The target is a surface antigen domain-containing protein from Alphaproteobacteria. Its binding site is largely helical, bordered by loops and a few strand residues.

Target sequence: MKPLAVTAFVFAAMVGFGTGSHAKPLSRIIAEMGLSPADFNVVNATADSMLENGAPPVGTERNWTSQDSGSKGTIRVRDVRDNCVHFQHLIQPEGTEQVREVRTRRCQDAGGAWILTP

The starting design is a 91-residue minibinder: MSLEEKIIEAIAEVLLEQSDKFKDAVESIKSSGRPASVAINNFTQLIAMFVPDEEFDEFIDRLVRRAKERGVSEEDLEEVLRRIRELKAAQ

The two are predicted to dock like this:
Amino acid sequence: MKPLAVTAFVFAAMVGFGTGSHAKPLSRIIAEMGLSPADFNVVNATADSMLENGAPPVGTERNWTSQDSGSKGTIRVRDVRDNCVHFQHLIQPEGTEQVREVRTRRCQDAGGAWILTP
Amino acid sequence: MSLEEKIIEAIAEVLLEQSDKFKDAVESIKSSGRPASVAINNFTQLIAMFVPDEEFDEFIDRLVRRAKERGVSEEDLEEVLRRIRELKAAQ
Repeated sequence: MKPLAVTAFVFAAMVGFGTGSHAKPLSRIIAEMGLSPADFNVVNATADSMLENGAPPVGTERNWTSQDSGSKGTIRVRDVRDNCVHFQHLIQPEGTEQVREVRTRRCQDAGGAWILTP
Repeated sequence: MSLEEKIIEAIAEVLLEQSDKFKDAVESIKSSGRPASVAINNFTQLIAMFVPDEEFDEFIDRLVRRAKERGVSEEDLEEVLRRIRELKAAQ
């Protein structure tokens, strides 16, 4: 935690007083999705397909199913701004009607790649 | 083989050494037909999310070594390693 520990102390002045952190850590988001590496790759491949021709229109939606776990989900574009696409993920684990919602974003870097961005 | 392809092969090798749980994801990413930058990005996410904290430093050391064996210097990996560490720290 060398430079990041120092950064965390500075960032703690903005976040660490137990006030409403408005963004969940990315690891928490992934854990809430309940995904294996293979499942996560299906989600990524789905998002990649939505981005292959540039930022899609708000409201664009794509479904996915994982044969590894039987989980399924929907990725919807909620907003496009600041060179980022904001996705809403709705995930339904196999055998349940419970749906989990997670928000992510992908931002385009200088080389044109869409990068999952915390 | 391009620089990016060498990086992909090094990452794939280390992920498969790490755990069988990565096998299907590695195969899918390598066979996707997408640009190398997309593949590298997806690999960085898998590493950050699914390599346990207590194994992470060893994983990175192995990645640097395997990449070096393929002619990829640590300087060449710098951006990839930075991205992995940023994603890991966001956990």

In the starting complex, binder helices 2 and 3 cover a nonpolar patch that includes target Leu26, Ile30, Pro37 and Phe40, along with a polar stretch of Asn41, Asn44, Asp48 and Glu52. The binder's C-terminal region reaches target Asp109, Ile115 and Pro118. Every structure and binding outcome described here comes from computational prediction, and none has been measured. Each step edits the current lead, meaning the best design so far.

## Step 1: Arg34Gly

With Arg34Gly, computed binding goes down. Arg34, in a binder loop, lies against target Asp48 and forms a salt bridge with Glu52, whereas glycine makes no lasting contact. The binder also shifts, gaining some contacts but losing others, including the salt bridge from its Arg83 to target Asp109. Both the missing charge and a looser loop may contribute.

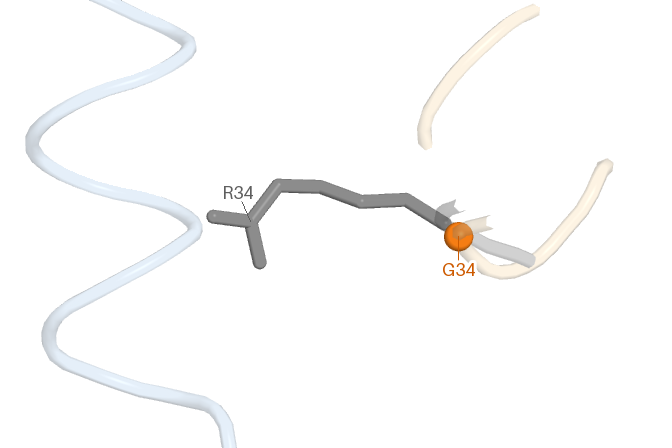
Arg34Gly, with the old binder laid onto the new pose, the old side chain in gray and the new residue in orange; target residues, blue in close-ups, are too distant to appear here. Dashes in these pictures mark polar contacts in a single prediction; the discussion ignores those that don't recur across predictions.

## Step 2: Arg34Tyr

Arg34Tyr decreases predicted affinity. Tyrosine can hydrogen-bond to target Asp48, but the salt bridge to Glu52 is gone. A neutral hydrogen bond seems an incomplete substitute for a positive charge beside two acidic residues.

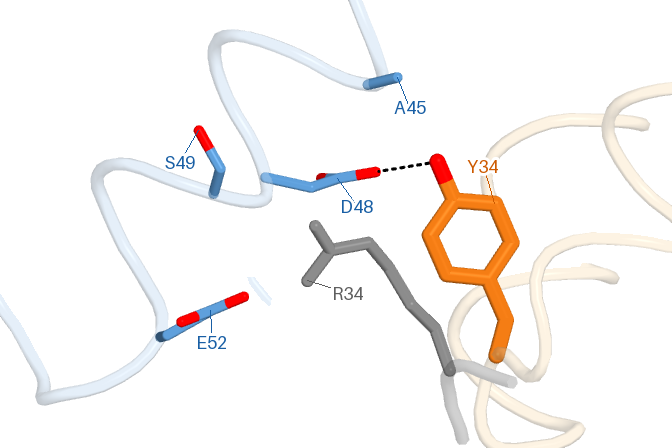
Arg34Tyr with target Ala45, Asp48, Ser49 and Glu52.

## Step 3: Ser28Asn

The Ser28Asn variant is expected to be a weaker binder. Ser28, on binder helix 2, hydrogen-bonds to target Asn41, which the asparagine only grazes. Both side chains are polar, so the short hydroxyl probably has the better geometry for this partner.

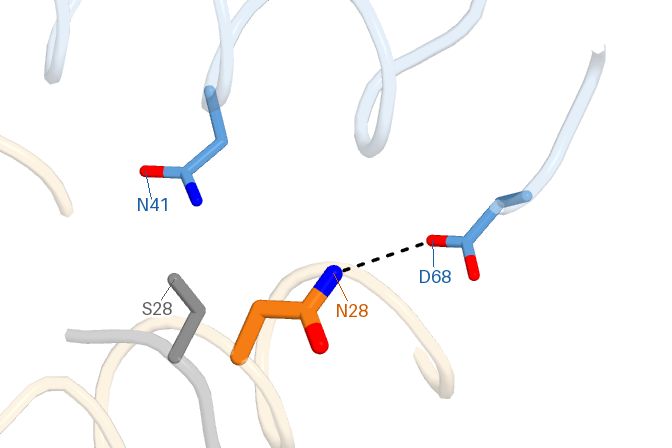
Ser28Asn with target Asn41 and Asp68.

## Step 4: Arg34Leu

Arg34Leu is predicted to destabilize the complex greatly. Leucine hardly reaches target Asp48 and cannot pair with Glu52, and binder Arg83 loses its packing against target Ile115. A purely nonpolar side chain appears poorly suited to this acidic surface. The starting design remains the current lead.

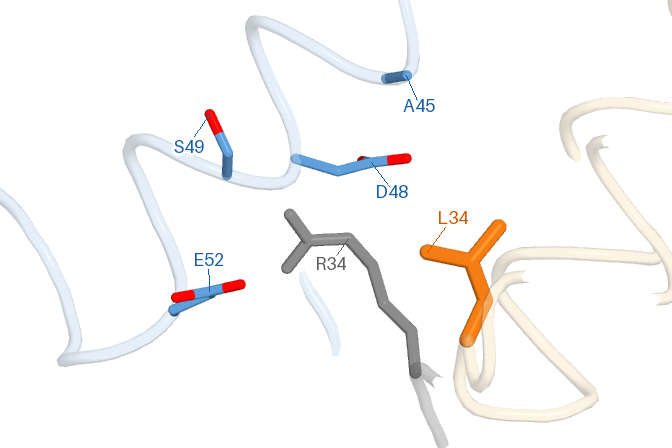
Arg34Leu with target Ala45, Asp48, Ser49 and Glu52.

## Step 5: Asp20Glu + Asp24Ser

Computed binding goes up with Asp20Glu + Asp24Ser. On binder helix 2, Asp24 holds a negative charge close to target Asp68, and serine replaces that repulsion with a hydrogen bond. Position 20, on the same helix, has no stable target contact before or after. The contacts point to Asp24Ser, but neither edit is tested alone. Both are carried forward.

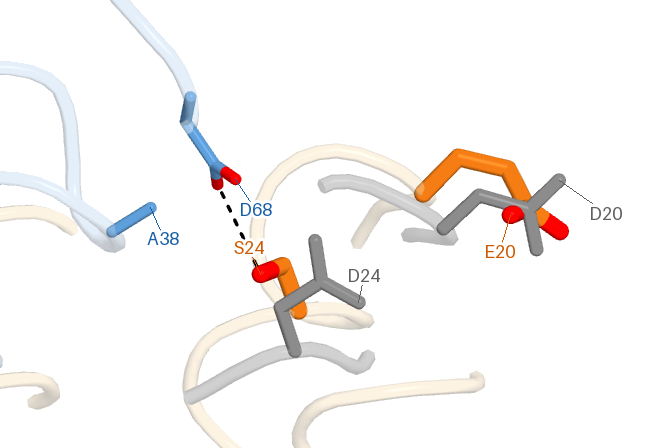
Asp20Glu + Asp24Ser with target Ala38 and Asp68.

## Step 6: Phe43Ser

Predicted affinity decreases sharply with Phe43Ser. Neither residue at this helix 3 position keeps contact with the target, and the only loss is a hydrogen bond from the binder's own Asn41 to the backbone of target Trp114. That explains little of so large a drop. The phenylalanine may instead support the binder's fold.

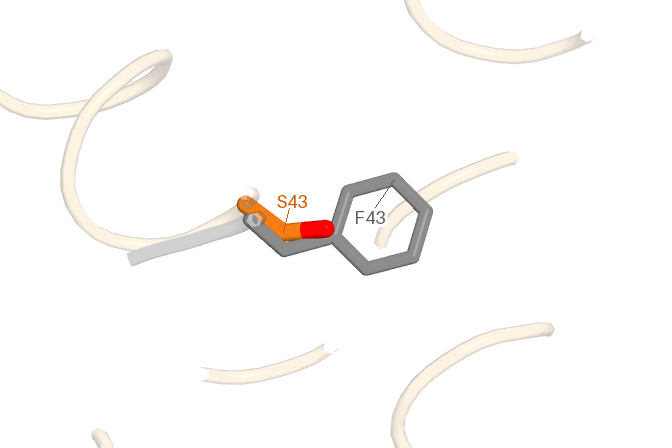
Phe43Ser, with no target residue near enough to draw.

## Step 7: Met49Phe

Met49Phe is predicted to stabilize the complex. On binder helix 3, methionine touches target Leu26 and Phe40, while phenylalanine rests against Ser27, Phe40 and Leu116. New packing also appears between binder Asn42, Phe50 and Leu87 and target Asn44, Ile30 and Pro118, respectively, although the hydrogen bond to target Trp114 is lost. The broad, rigid ring probably fills this mostly nonpolar surface better. Phe49 joins the current lead.

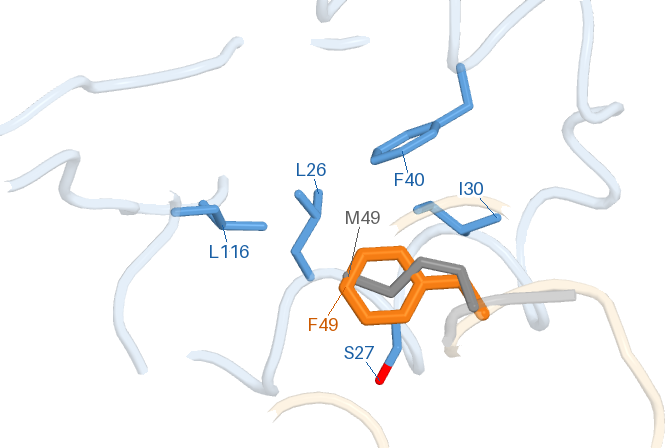
Met49Phe with target Leu26, Ser27, Ile30, Phe40 and Leu116.

## Step 8: Phe50Val

Computed binding goes down steeply with Phe50Val. Phe50, on binder helix 3, covers target Ile30, Ser36, Pro37 and Phe40. With valine the binder cannot be placed reliably, so its new contacts are unknown. A short, branched side chain probably cannot span the patch.

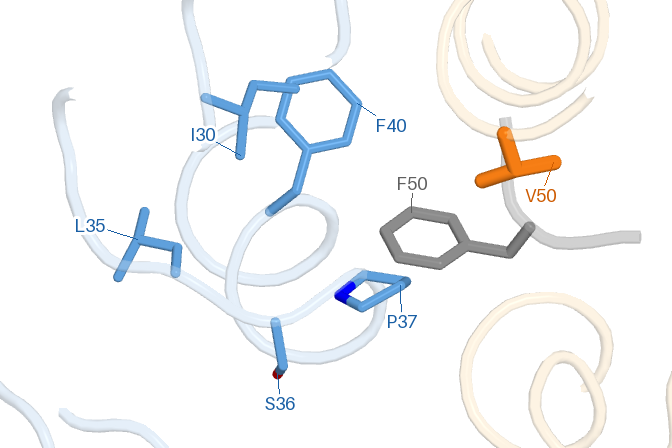
Phe50Val with target Ile30, Leu35, Ser36, Pro37 and Phe40.

## Step 9: Phe50Gln

Phe50Gln is expected to make a much weaker binder, and the predicted arrangement of the two chains is uncertain. Glutamine is longer than valine, but it would bring a polar amide to target Pro37 and Phe40, whose side chains offer it no hydrogen bonds.

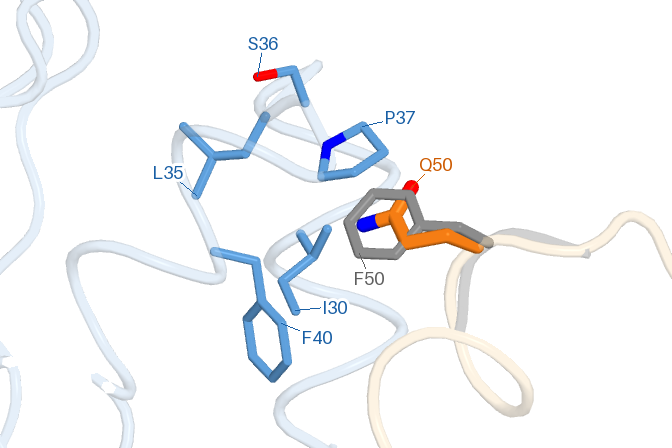
Phe50Gln laid onto the earlier design's pose, with target Ile30, Pro37 and Phe40 among the residues drawn.

## Step 10: Phe50Met

Phe50Met greatly decreases predicted affinity. Methionine still meets target Ser36, Pro37 and Phe40 but misses Ile30, and binder Asn42 stops packing against target Asn44. These changes are modest for such a drop, which suggests that the ring's shape matters as well as its nonpolar character.

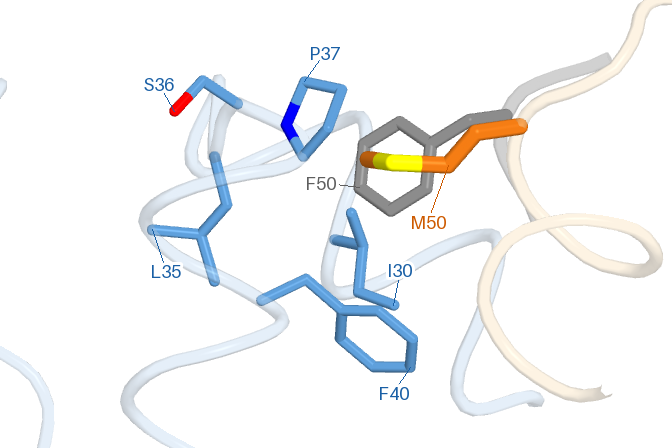
Phe50Met with target Ile30, Leu35, Ser36, Pro37 and Phe40.

## Step 11: Phe50Thr

Phe50Thr is predicted to destabilize the complex severely. No dependable binding geometry emerges. Threonine is as short as valine and more polar, so it is unlikely to replace the ring's packing against target Pro37 and Phe40.

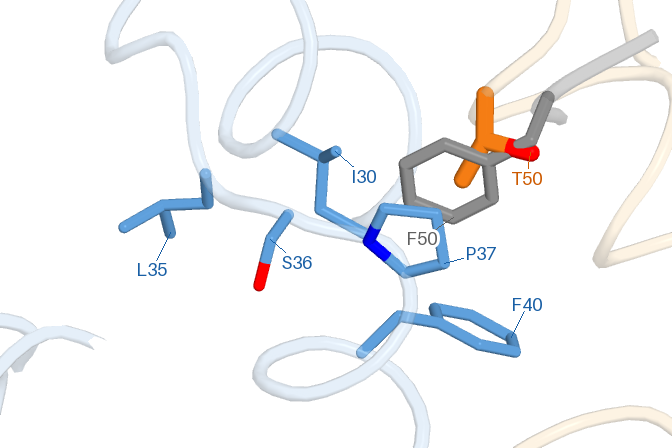
Phe50Thr with target Ile30, Leu35, Ser36, Pro37 and Phe40.

## Step 12: Phe50Leu + Arg83Tyr

With Phe50Leu + Arg83Tyr, computed binding goes far down. Besides removing the Phe50 ring, the pair replaces the helix 5 arginine that forms a salt bridge with target Asp109 and lies against Ile115. The variant's placement is unreliable, and the loss cannot be divided between the edits, though the earlier position 50 results suggest that leucine could be enough.

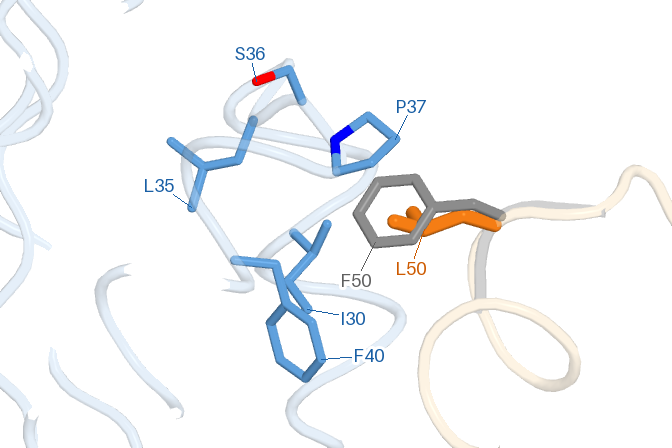
Phe50Leu laid onto the earlier design's pose, with target Ile30, Pro37 and Phe40 among the residues drawn.

## Step 13: Ala25Met + Ile29Ala

The Ala25Met + Ile29Ala variant is expected to be a far weaker binder. On helix 2 of the current lead, Ala25 sits against target Pro37 and Asn41, and binder Ile29 touches the same asparagine. The variant has no trustworthy docked position. Crowding at 25 and lost packing at 29 are both plausible causes.

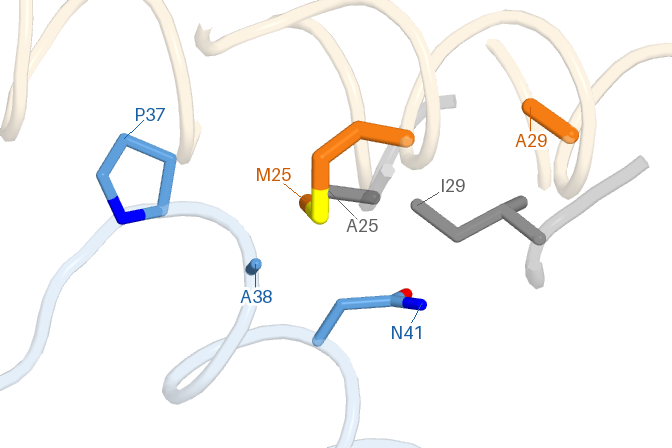
Ala25Met + Ile29Ala with target Pro37, Ala38 and Asn41.

## Step 14: Phe22Leu + Asn42Lys

Predicted affinity decreases greatly with Phe22Leu + Asn42Lys. Leucine keeps the helix 2 contact with target Pro37, and on helix 3 lysine turns a hydrogen bond with target Asp48 into a salt bridge. Although binder Ala25 and Ala90 gain contacts, Lys21 leaves target Pro37, Ser28 loses its hydrogen bond to target Asn41, and Arg34 comes off target Asp48. The gains apparently fail to offset this disturbance, which either edit could cause.

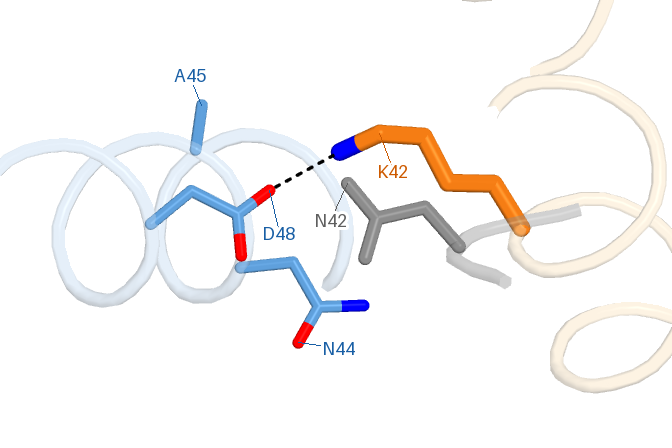
Asn42Lys with target Asn44, Ala45 and Asp48.

## Step 15: Ala25Phe + Glu69Arg

Ala25Phe + Glu69Arg is predicted to destabilize the complex strongly, and it leaves the binder's position in doubt. Glu69, on binder helix 4, has no regular target contact, so suspicion falls on the ring introduced beside target Pro37 and Asn41. An effect of the charge reversal cannot be excluded.

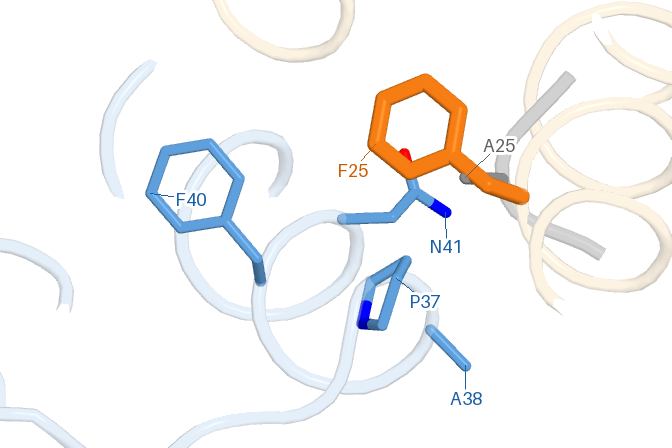
Ala25Phe with target Pro37, Ala38, Phe40 and Asn41.

## Step 16: Ala25Glu

Ala25Glu sends computed binding sharply down. The model finds no convincing placement, and here a single edit is responsible. A carboxylate is probably costly to bury where the alanine's methyl group meets target Pro37 and Asn41.

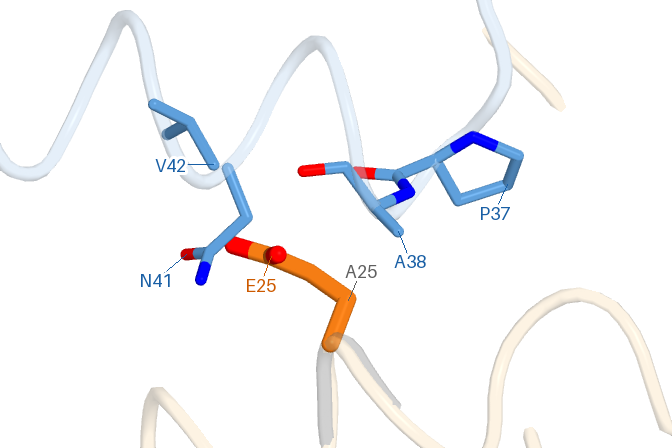
Ala25Glu laid onto the earlier design's pose, with target Pro37, Ala38, Asn41 and Val42.

## Step 17: Ala25Tyr + Leu46Ile

Predicted affinity is about unchanged with Ala25Tyr + Leu46Ile. Tyrosine keeps the contacts with target Pro37 and Asn41 and adds Ala38, while isoleucine on helix 3 keeps target Pro37 and adds Phe40. Hydrogen bonds appear elsewhere, but binder Arg34 loses target Asp48 and Glu52, so gains and losses may cancel. Position 25 can thus hold a large residue, at least alongside Leu46Ile, and size alone cannot explain the earlier drops. Neither edit is kept.

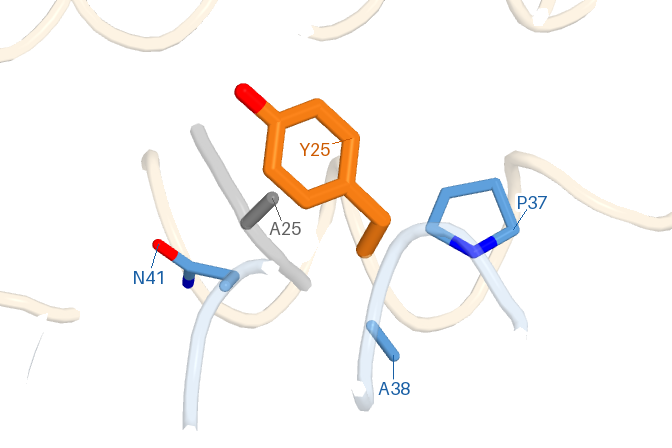
Ala25Tyr with target Pro37, Ala38 and Asn41.

## Step 18: Ala39Lys

The Ala39Lys variant is expected to be a stronger binder. Neither residue at this helix 3 position makes a persistent target contact. Elsewhere, binder Ala90 gains packing and a backbone hydrogen bond with target Leu26, and Gln91 meets target Pro25, while binder Ala25, Asn42 and Phe50 lose some packing. The contacts give no clear reason for the gain, which may be indirect. Lys39 enters the current lead.

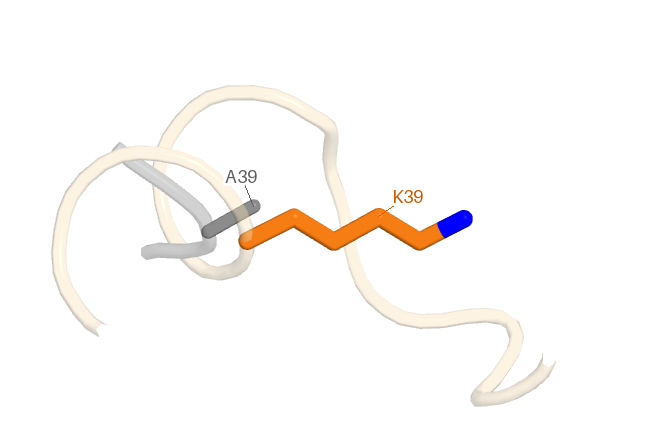
Ala39Lys, with no target residue near enough to draw.

## Step 19: Phe49Ala

Computed binding goes down with Phe49Ala. In the current lead, the ring reaches target Leu26, Ser27, Ile30, Phe40 and Leu116, of which alanine keeps only Ser27 and Phe40. Despite some new packing elsewhere, binder Arg83 loses its salt bridge to target Asp109 and Ala90 leaves target Leu26. This again suggests that broad nonpolar coverage suits position 49, and Phe49 stays.

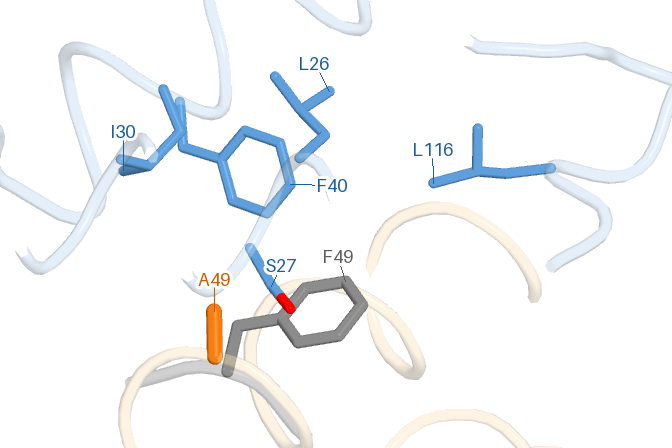
Phe49Ala with target Leu26, Ser27, Ile30, Phe40 and Leu116.

## The final design

The best design is the lead from step 18, which carries Asp20Glu + Asp24Ser + Ala39Lys + Met49Phe. It is expected to be a much stronger binder than the starting design, and its interface is modelled with confidence.

Final sequence: MSLEEKIIEAIAEVLLEQSEKFKSAVESIKSSGRPASVKINNFTQLIAFFVPDEEFDEFIDRLVRRAKERGVSEEDLEEVLRRIRELKAAQ

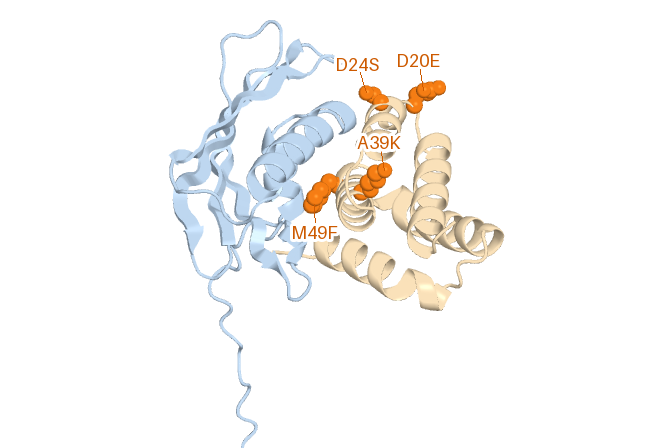
The whole final complex, with the target in pale blue, the binder in pale orange and the side chains that differ from the start as orange spheres.

## What this target wants from a binder

The predictions favor two phenylalanines, at binder positions 49 and 50, over the nonpolar patch around target Phe40. Position 50 looks the stricter, since every replacement tried, even methionine, greatly lowers computed binding.

Around this core, they favor arginine at 34 facing target Asp48 and Glu52, and a small hydroxyl at 28 for target Asn41. Alanine is the dependable choice at 25, although tyrosine is tolerated together with Leu46Ile. Binder Asn42, Gln45 and Arg83 supply polar contacts to target Asp48, Asn44 and Asp109, respectively, though none is tested alone. Away from direct contact, the predictions favor Phe43 and Lys39.

They argue against removing either interface ring, giving up the positive charge at 34 or placing glutamate at 25. An acidic residue at 24, beside target Asp68, is probably also best avoided, though that evidence comes from a paired edit.